Variants of a minibinder against a cyanobacterial ABM domain-containing protein

The target was an ABM domain-containing protein from Cyanobacteriota, possibly a single domain of it, with this sequence: MSVVIELLKFQVDPNRRESFIQQDAEIWTTALAKYPGFLSKEVWINPHNLSEVTFIIRWATREQWKAIFEADLAVIDSKFAQALGDTYQLIESAEYQVRKFPHT

The site combined a helical surface, rich in acidic and small hydrophobic residues, with neighboring strands. The 92-residue binder started from this sequence: SNSSVKATVLKKTEERLILDVRVRAGDEEYRFTIEFSRENAKQKIREAVKRVDDFLARNGVSEEEILAVLRDLLAQILRHLQEVFGYLEKRQ

Co-folded model of the target and the binder:
Amino acid sequence: MSVVIELLKFQVDPNRRESFIQQDAEIWTTALAKYPGFLSKEVWINPHNLSEVTFIIRWATREQWKAIFEADLAVIDSKFAQALGDTYQLIESAEYQVRKFPHT
Amino acid sequence: SNSSVKATVLKKTEERLILDVRVRAGDEEYRFTIEFSRENAKQKIREAVKRVDDFLARNGVSEEEILAVLRDLLAQILRHLQEVFGYLEKRQ
Repeated sequence: MSVVIELLKFQVDPNRRESFIQQDAEIWTTALAKYPGFLSKEVWINPHNLSEVTFIIRWATREQWKAIFEADLAVIDSKFAQALGDTYQLIESAEYQVRKFPHT
Repeated sequence: SNSSVKATVLKKTEERLILDVRVRAGDEEYRFTIEFSRENAKQKIREAVKRVDDFLARNGVSEEEILAVLRDLLAQILRHLQEVFGYLEKRQ
């Protein structure tokens, strides 16, 4: 089994970008870190587009990622949306599989 | 005392799902309808959660019990959405 990458890209109000990142850490990352298979989450900003924020989430297996109850995820999503209002929009969602190499 | 929620299908087609949502907090009851499409499902889920959350909170329901009712609501909504649309859009 190989690590799976969840990529989420958002367009945010640039005046609210730091609040968006802070709320994501407090609401989403804190919640996801409690589930089996969560490995890490990186936050990327684009120096050429201040409205862009990208999350890179690593899961130990796809099975563990997809085993999370959708109802639990929807509650977390609703709390986050309530905290941020109309200040963000998901513009890309993608899944990648890490190809591992020996001795690296 | 105990709180509860039920979401039942009023109408479904390949393109639309209309649910009747009933939420109870002791002797109080709140009822609303909500209409989903493939394009607005995430927005409408958030709307349903907010309405039920607000009702339970103003009736003094504890945060722990609110979360349990919201989880039950979402399990019901997501089951109906999967039956009609076959899958849901990816989540954050």

Every structure and binding outcome here was computed, and nothing was tested experimentally.

In the starting model, K42 and R46 on the binder's first helix formed salt bridges with target D77, while binder V49 rested against target S78. On the second helix, R71 paired with target D72, L74 covered target A71, A74 and V75, and L78 met target E70 and A71. In the binder's terminal loop, R91 lay against target L73, and Q92 against target L8 and W28. This design was the first lead.

With R91K/Q92H, the binder was predicted to hold the target about as firmly. H92 kept the contacts with target L8 and W28, while binder residue 91 exchanged target L73 for L90, apparently an even trade. The start remained the current lead.

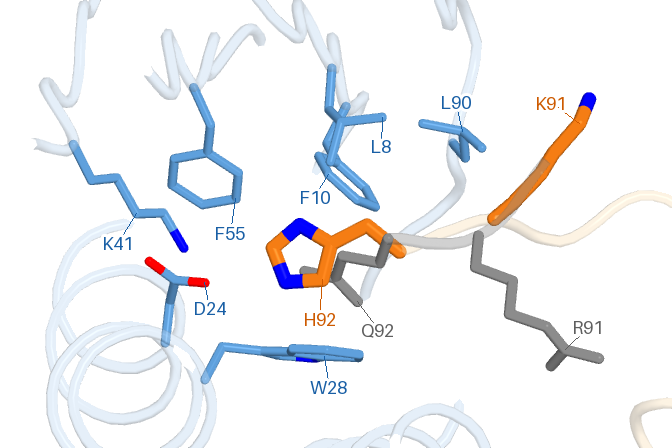
R91K/Q92H is shown near target L8, W28 and L90, with old side chains gray, new ones orange and target residues blue. Throughout, dashed lines are the polar contacts of just the one model drawn; the discussion ignores those that don't recur across predictions.

L88H raised predicted affinity greatly. The loop leucine had only grazed target E70, whereas histidine lay against it and formed a hydrogen bond, which leucine's side chain cannot do. Binder E89 also settled against target E70, L73 and A74, suggesting that the polar contact helped seat the loop. This candidate became the current lead.

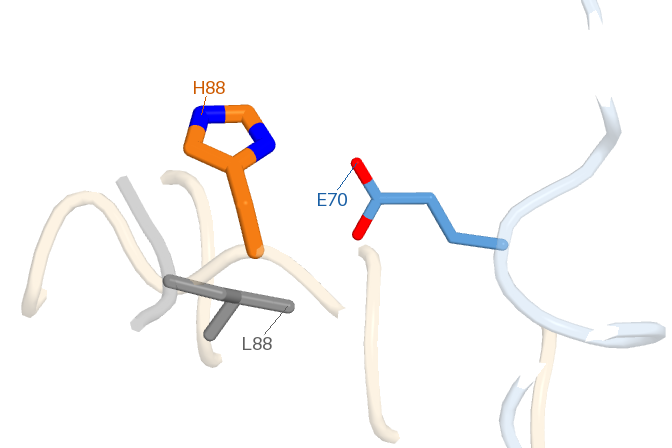
L88H is shown beside target E70.

K50N/R91L was classed as affinity-lowering in the prediction. In the current lead, R91 contacted target W59, W65, K66 and L73 and made hydrogen bonds with target E6 and W65. Leucine kept only L73, and neighboring loop contacts fell away. Binder residue 50, on the first helix, hardly reached target Q82 in either form, so the loop edit seemed the likelier cause, though it was not isolated.

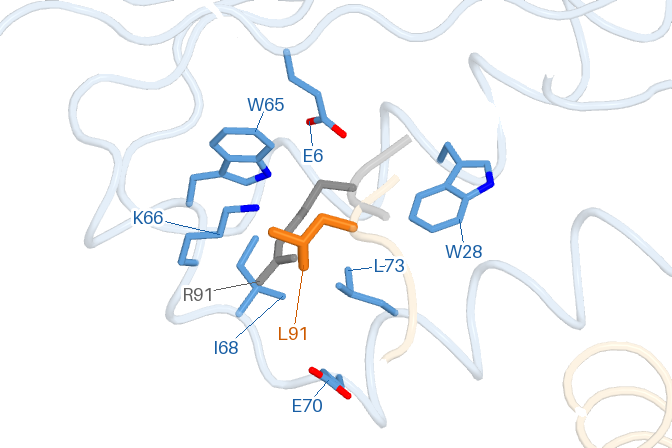
R91L is shown among target E6, W65, K66 and L73.

Placed in the current lead, E89P appeared unfavorable to modelled binding. Glutamate had made a backbone hydrogen bond to target E70 and touched target L73 and A74; proline merely rested on E70. Its constrained backbone, which lacks an amide hydrogen, probably suited this loop poorly. A new salt bridge from binder E63 to target K79 did not compensate.

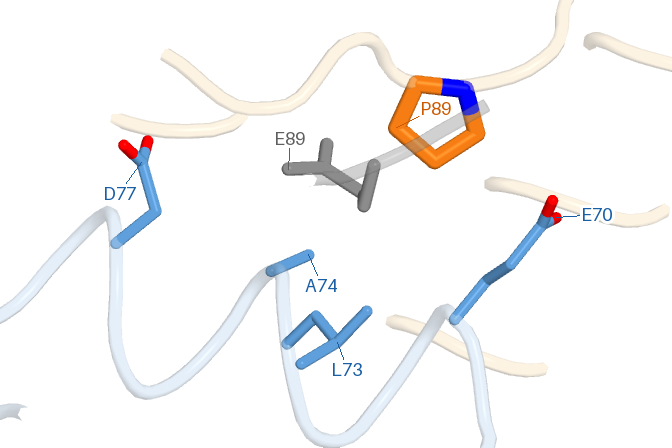
E89P is shown with target E70, L73, A74 and D77.

The R46K/E89L candidate was predicted to be a far worse binder than the current lead. R46 had paired with target D77 and touched A81, while binder E89 had lain along target E70, L73 and A74. The variant could not be placed reliably on the target, and the effects of the two edits could not be separated.

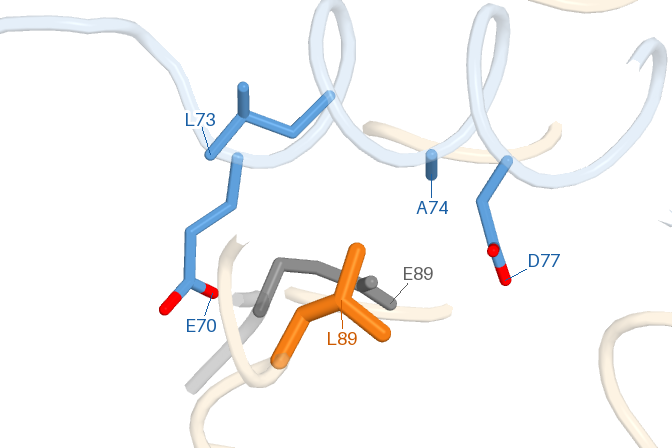
E89L is shown with target E70, L73, A74 and D77.

Following R71M, computed binding was sharply reduced. Uncharged methionine could not replace the salt bridge to target D72, which may have mattered in this version of the helix, but there was no dependable pose to confirm it.

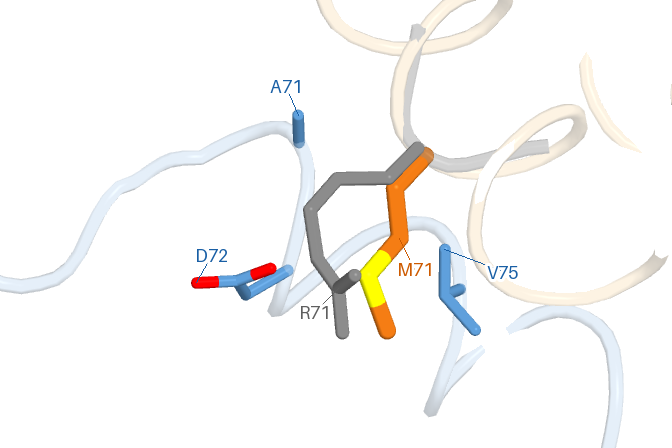
R71M is laid onto the earlier design's pose beside target A71, D72 and V75.

With K42S/R71Y, the binder was expected to hold the target less firmly. Serine scarcely reached target D77, and tyrosine lay against target A71, D72 and V75 without a charge to offer. Both salt bridges were gone, and either edit could have been responsible.

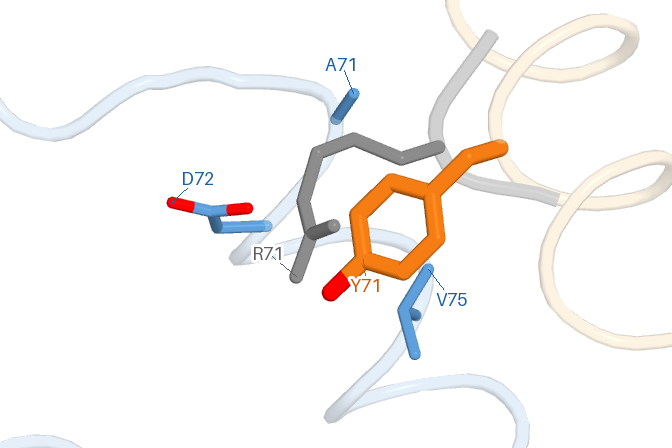
R71Y is shown with target A71, D72 and V75.

L70M/R91Q lowered predicted affinity. Binder residue 70, on the second helix, stayed at the fringe of target V75. Glutamine hydrogen-bonded to target W65 and kept L73, but lacked arginine's contacts with target E6, W59 and K66. Its shorter reach was a plausible cause, although the methionine could not be excluded.

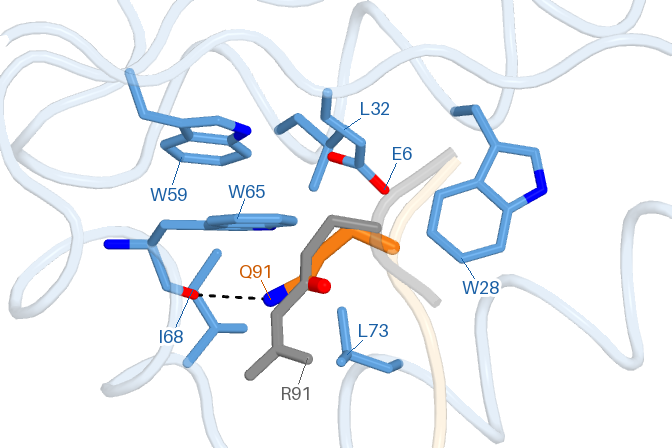
R91Q is shown among target E6, W59, W65 and L73.

The prediction marked H88N/Q92N as affinity-lowering. N88 lost the hydrogen bond to target E70. Q92 had nestled among target L8, F10, W28 and F55, with hydrogen bonds to target D24, W28 and K41, whereas N92 touched only target L90. Asparagine may have been too short at either position or both.

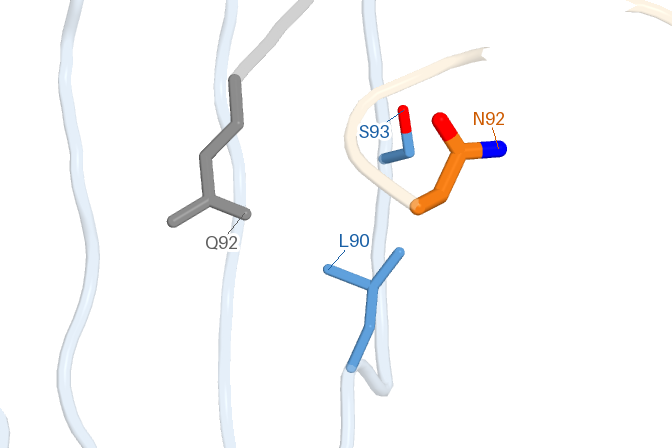
Q92N is shown near target L90 and S93, with the old binder laid onto the new pose.

In the current lead, K90L seemed to work against predicted binding. The loop lysine had leaned on target L90, while leucine only brushed target L73 and A74. The added hydrophobicity apparently found little surface to bury.

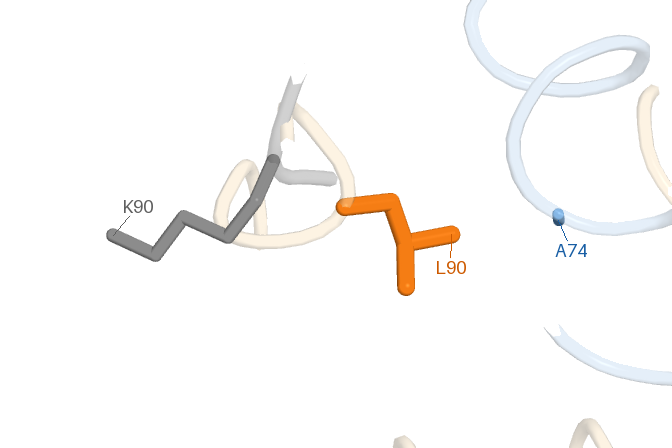
K90L is shown near target A74, with the old binder laid onto the new pose.

L78V gave a far worse binder than the current lead in the prediction. Leucine had fitted against target E70 and A71, but valine made only glancing contact with target E70 and A74. The shorter, beta-branched side chain probably left this spot underfilled, and it is also less at home in a helix.

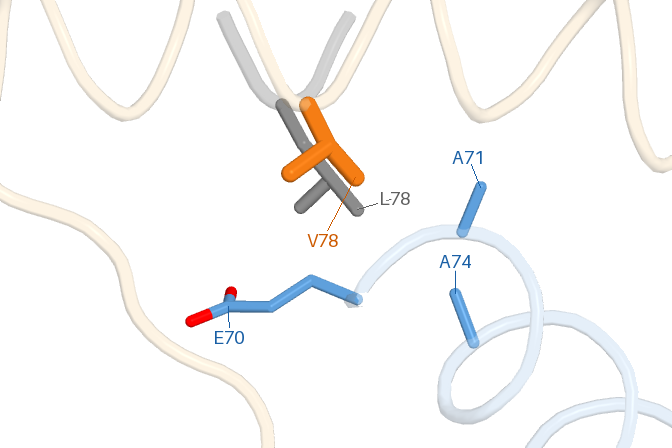
L78V is shown with target E70, A71 and A74.

After D53G/R71L, modelled binding fell steeply, and no reliable pose emerged. D53 had barely reached target Q82, but glycine could have destabilized the binder's first helix, while leucine gave up the charge that paired with target D72. This candidate could not tell those effects apart.

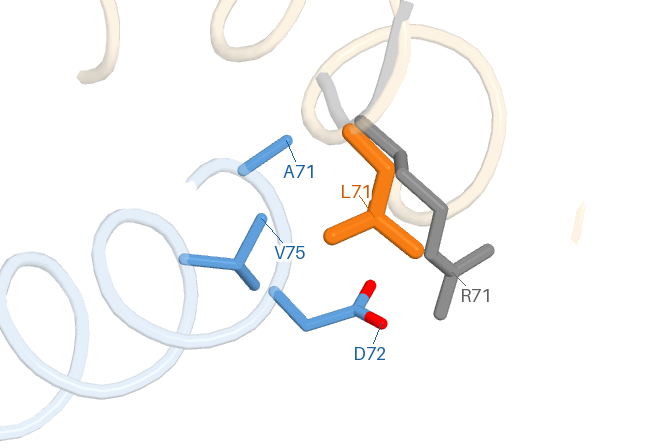
R71L is laid onto the earlier design's pose beside target A71, D72 and V75.

With R46Y, the binder's predicted hold on the target weakened. Tyrosine hydrogen-bonded to target D77 and lay against target S78 and A81, but the salt bridge was lost. A positive charge seemed more useful here than broader packing.

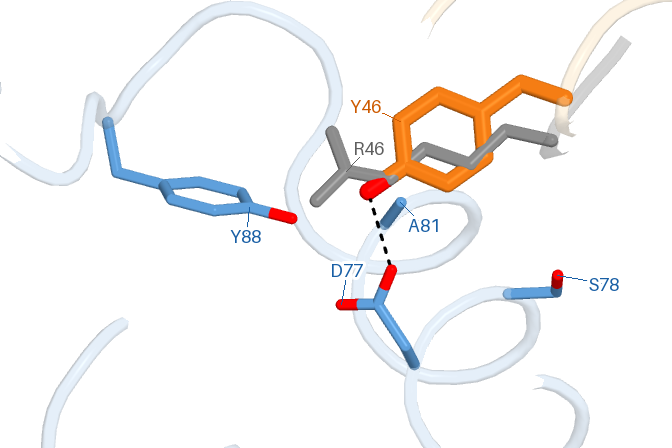
R46Y is shown with target D77, S78, A81 and Y88.

K90R left computed affinity about unchanged. Arginine kept the contact with target L90 and added target L8, while binder Q92 lost its hydrogen bond to target W28. Either long, basic side chain appeared acceptable, and the edit was not carried forward.

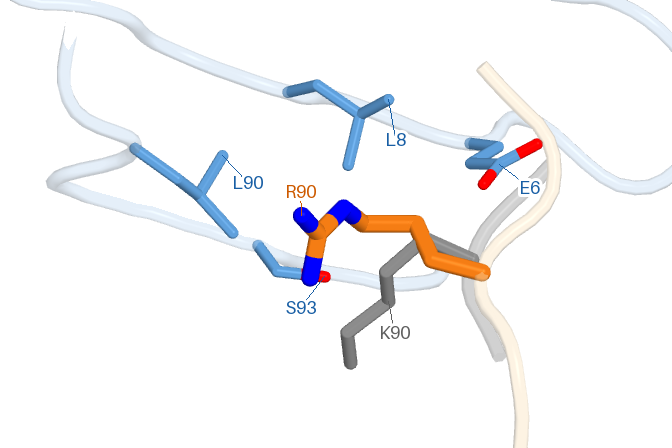
K90R is shown with target E6, L8, L90 and S93.

E89F was rated affinity-enhancing in the prediction. Phenylalanine preserved the backbone hydrogen bond to target E70 and covered target E70, L73, A74 and D77. Glutamate had put a negative charge near D77, so the ring probably relieved repulsion while adding packing. Binder R91 shifted to target L8 and W28 and formed a salt bridge with target D24, while binder K42 lost its bridge to D77. This candidate became the current lead.

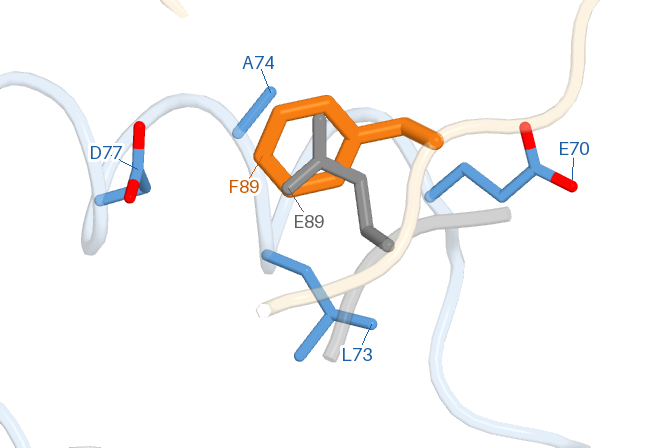
E89F is shown with target E70, L73, A74 and D77.

Added to the current lead, I66E appeared inconsequential for predicted binding and was not kept. The second-helix isoleucine had made no steady contact, whereas glutamate paired with target K79. Exposed salt bridges often gain little over contact with water, which may have applied here.

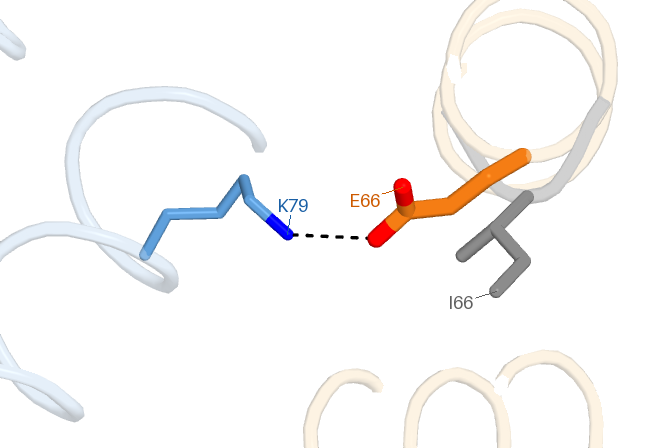
I66E is shown beside target K79.

The L70E candidate was modelled as a worse binder than the current lead. Both side chains only skimmed target V75, so their direct contacts did not explain the result, although binder V49 lost its contact with target S78.

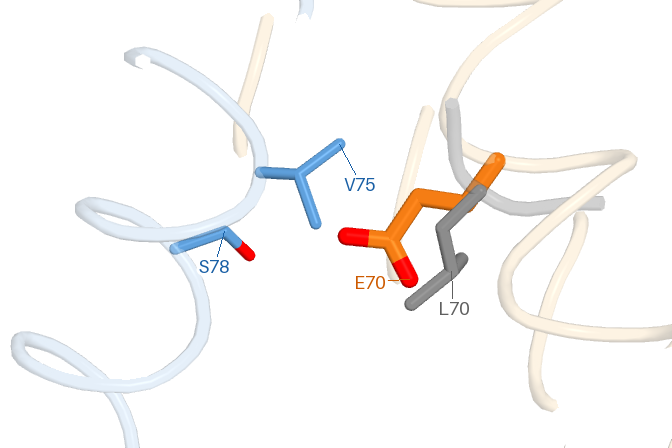
L70E is shown with target V75 and S78.

Following L78F/R91Y, predicted binding was reduced. F78 kept target E70 and A71 and added target A74. Y91 retained target L8 and W28 and reached F55, but replaced the salt bridge with hydrogen bonds to target D24 and K41. The lost charge, the extra bulk on the helix or both may have outweighed the added contacts.

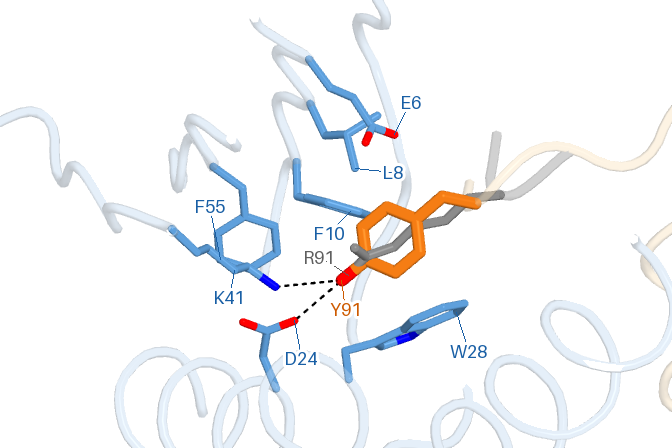
R91Y is shown among target L8, D24, W28, K41 and F55.

With R71L/L74A, the binder was predicted to hold the target more firmly. L71 gave up the salt bridge and lay against target D72 and V75. Binder A74 touched only target A71, where leucine had also covered target A74 and V75, and binder L70 now met V75. The smaller residue may have let the neighboring leucines settle onto the target. That would fit the poor showing of earlier R71 replacements, all of which retained L74, but neither edit was tried alone. This candidate became the current lead.

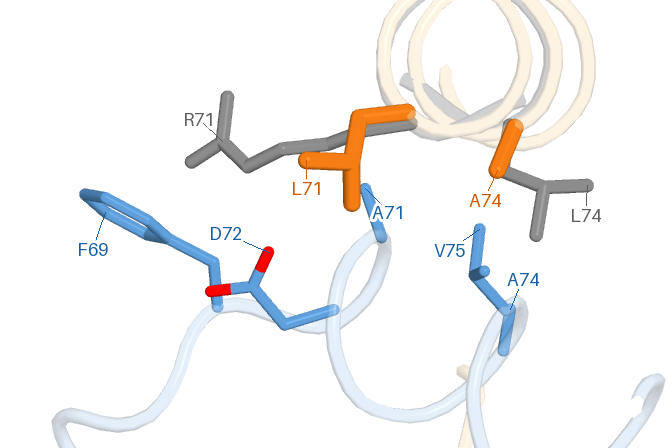
R71L/L74A is shown with target F69, A71, D72, A74 and V75.

The best design overall carried R71L/L74A/L88H/E89F and was predicted, with a confidently modelled interface, to bind far better than the start. Its sequence was: SNSSVKATVLKKTEERLILDVRVRAGDEEYRFTIEFSRENAKQKIREAVKRVDDFLARNGVSEEEILAVLLDLAAQILRHLQEVFGYHFKRQ

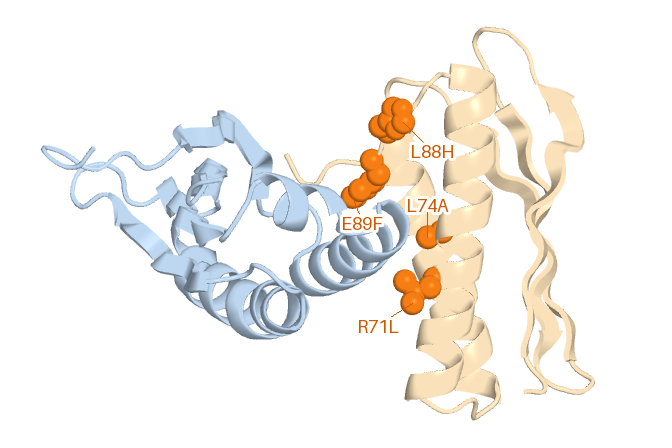
The final complex is shown with the target pale blue, the binder pale orange and side chains that differ from the start as orange spheres.

The predictions favored a binder loop with histidine at 88 to hydrogen-bond with target E70, phenylalanine at 89 over target L73, A74 and D77, lysine or arginine at 90, and a long, basic residue at 91, which ended up beside target D24 and W28. On the binder's helices, they favored arginine at 46 facing target D77, leucine at 78 against target E70 and A71, and leucine at 71 together with alanine at 74 near target A71 and V75. They argued against proline at binder position 89, leucine at 90, valine at 78, glutamate at 70 and tyrosine at 46, and against removing R71 while L74 remained.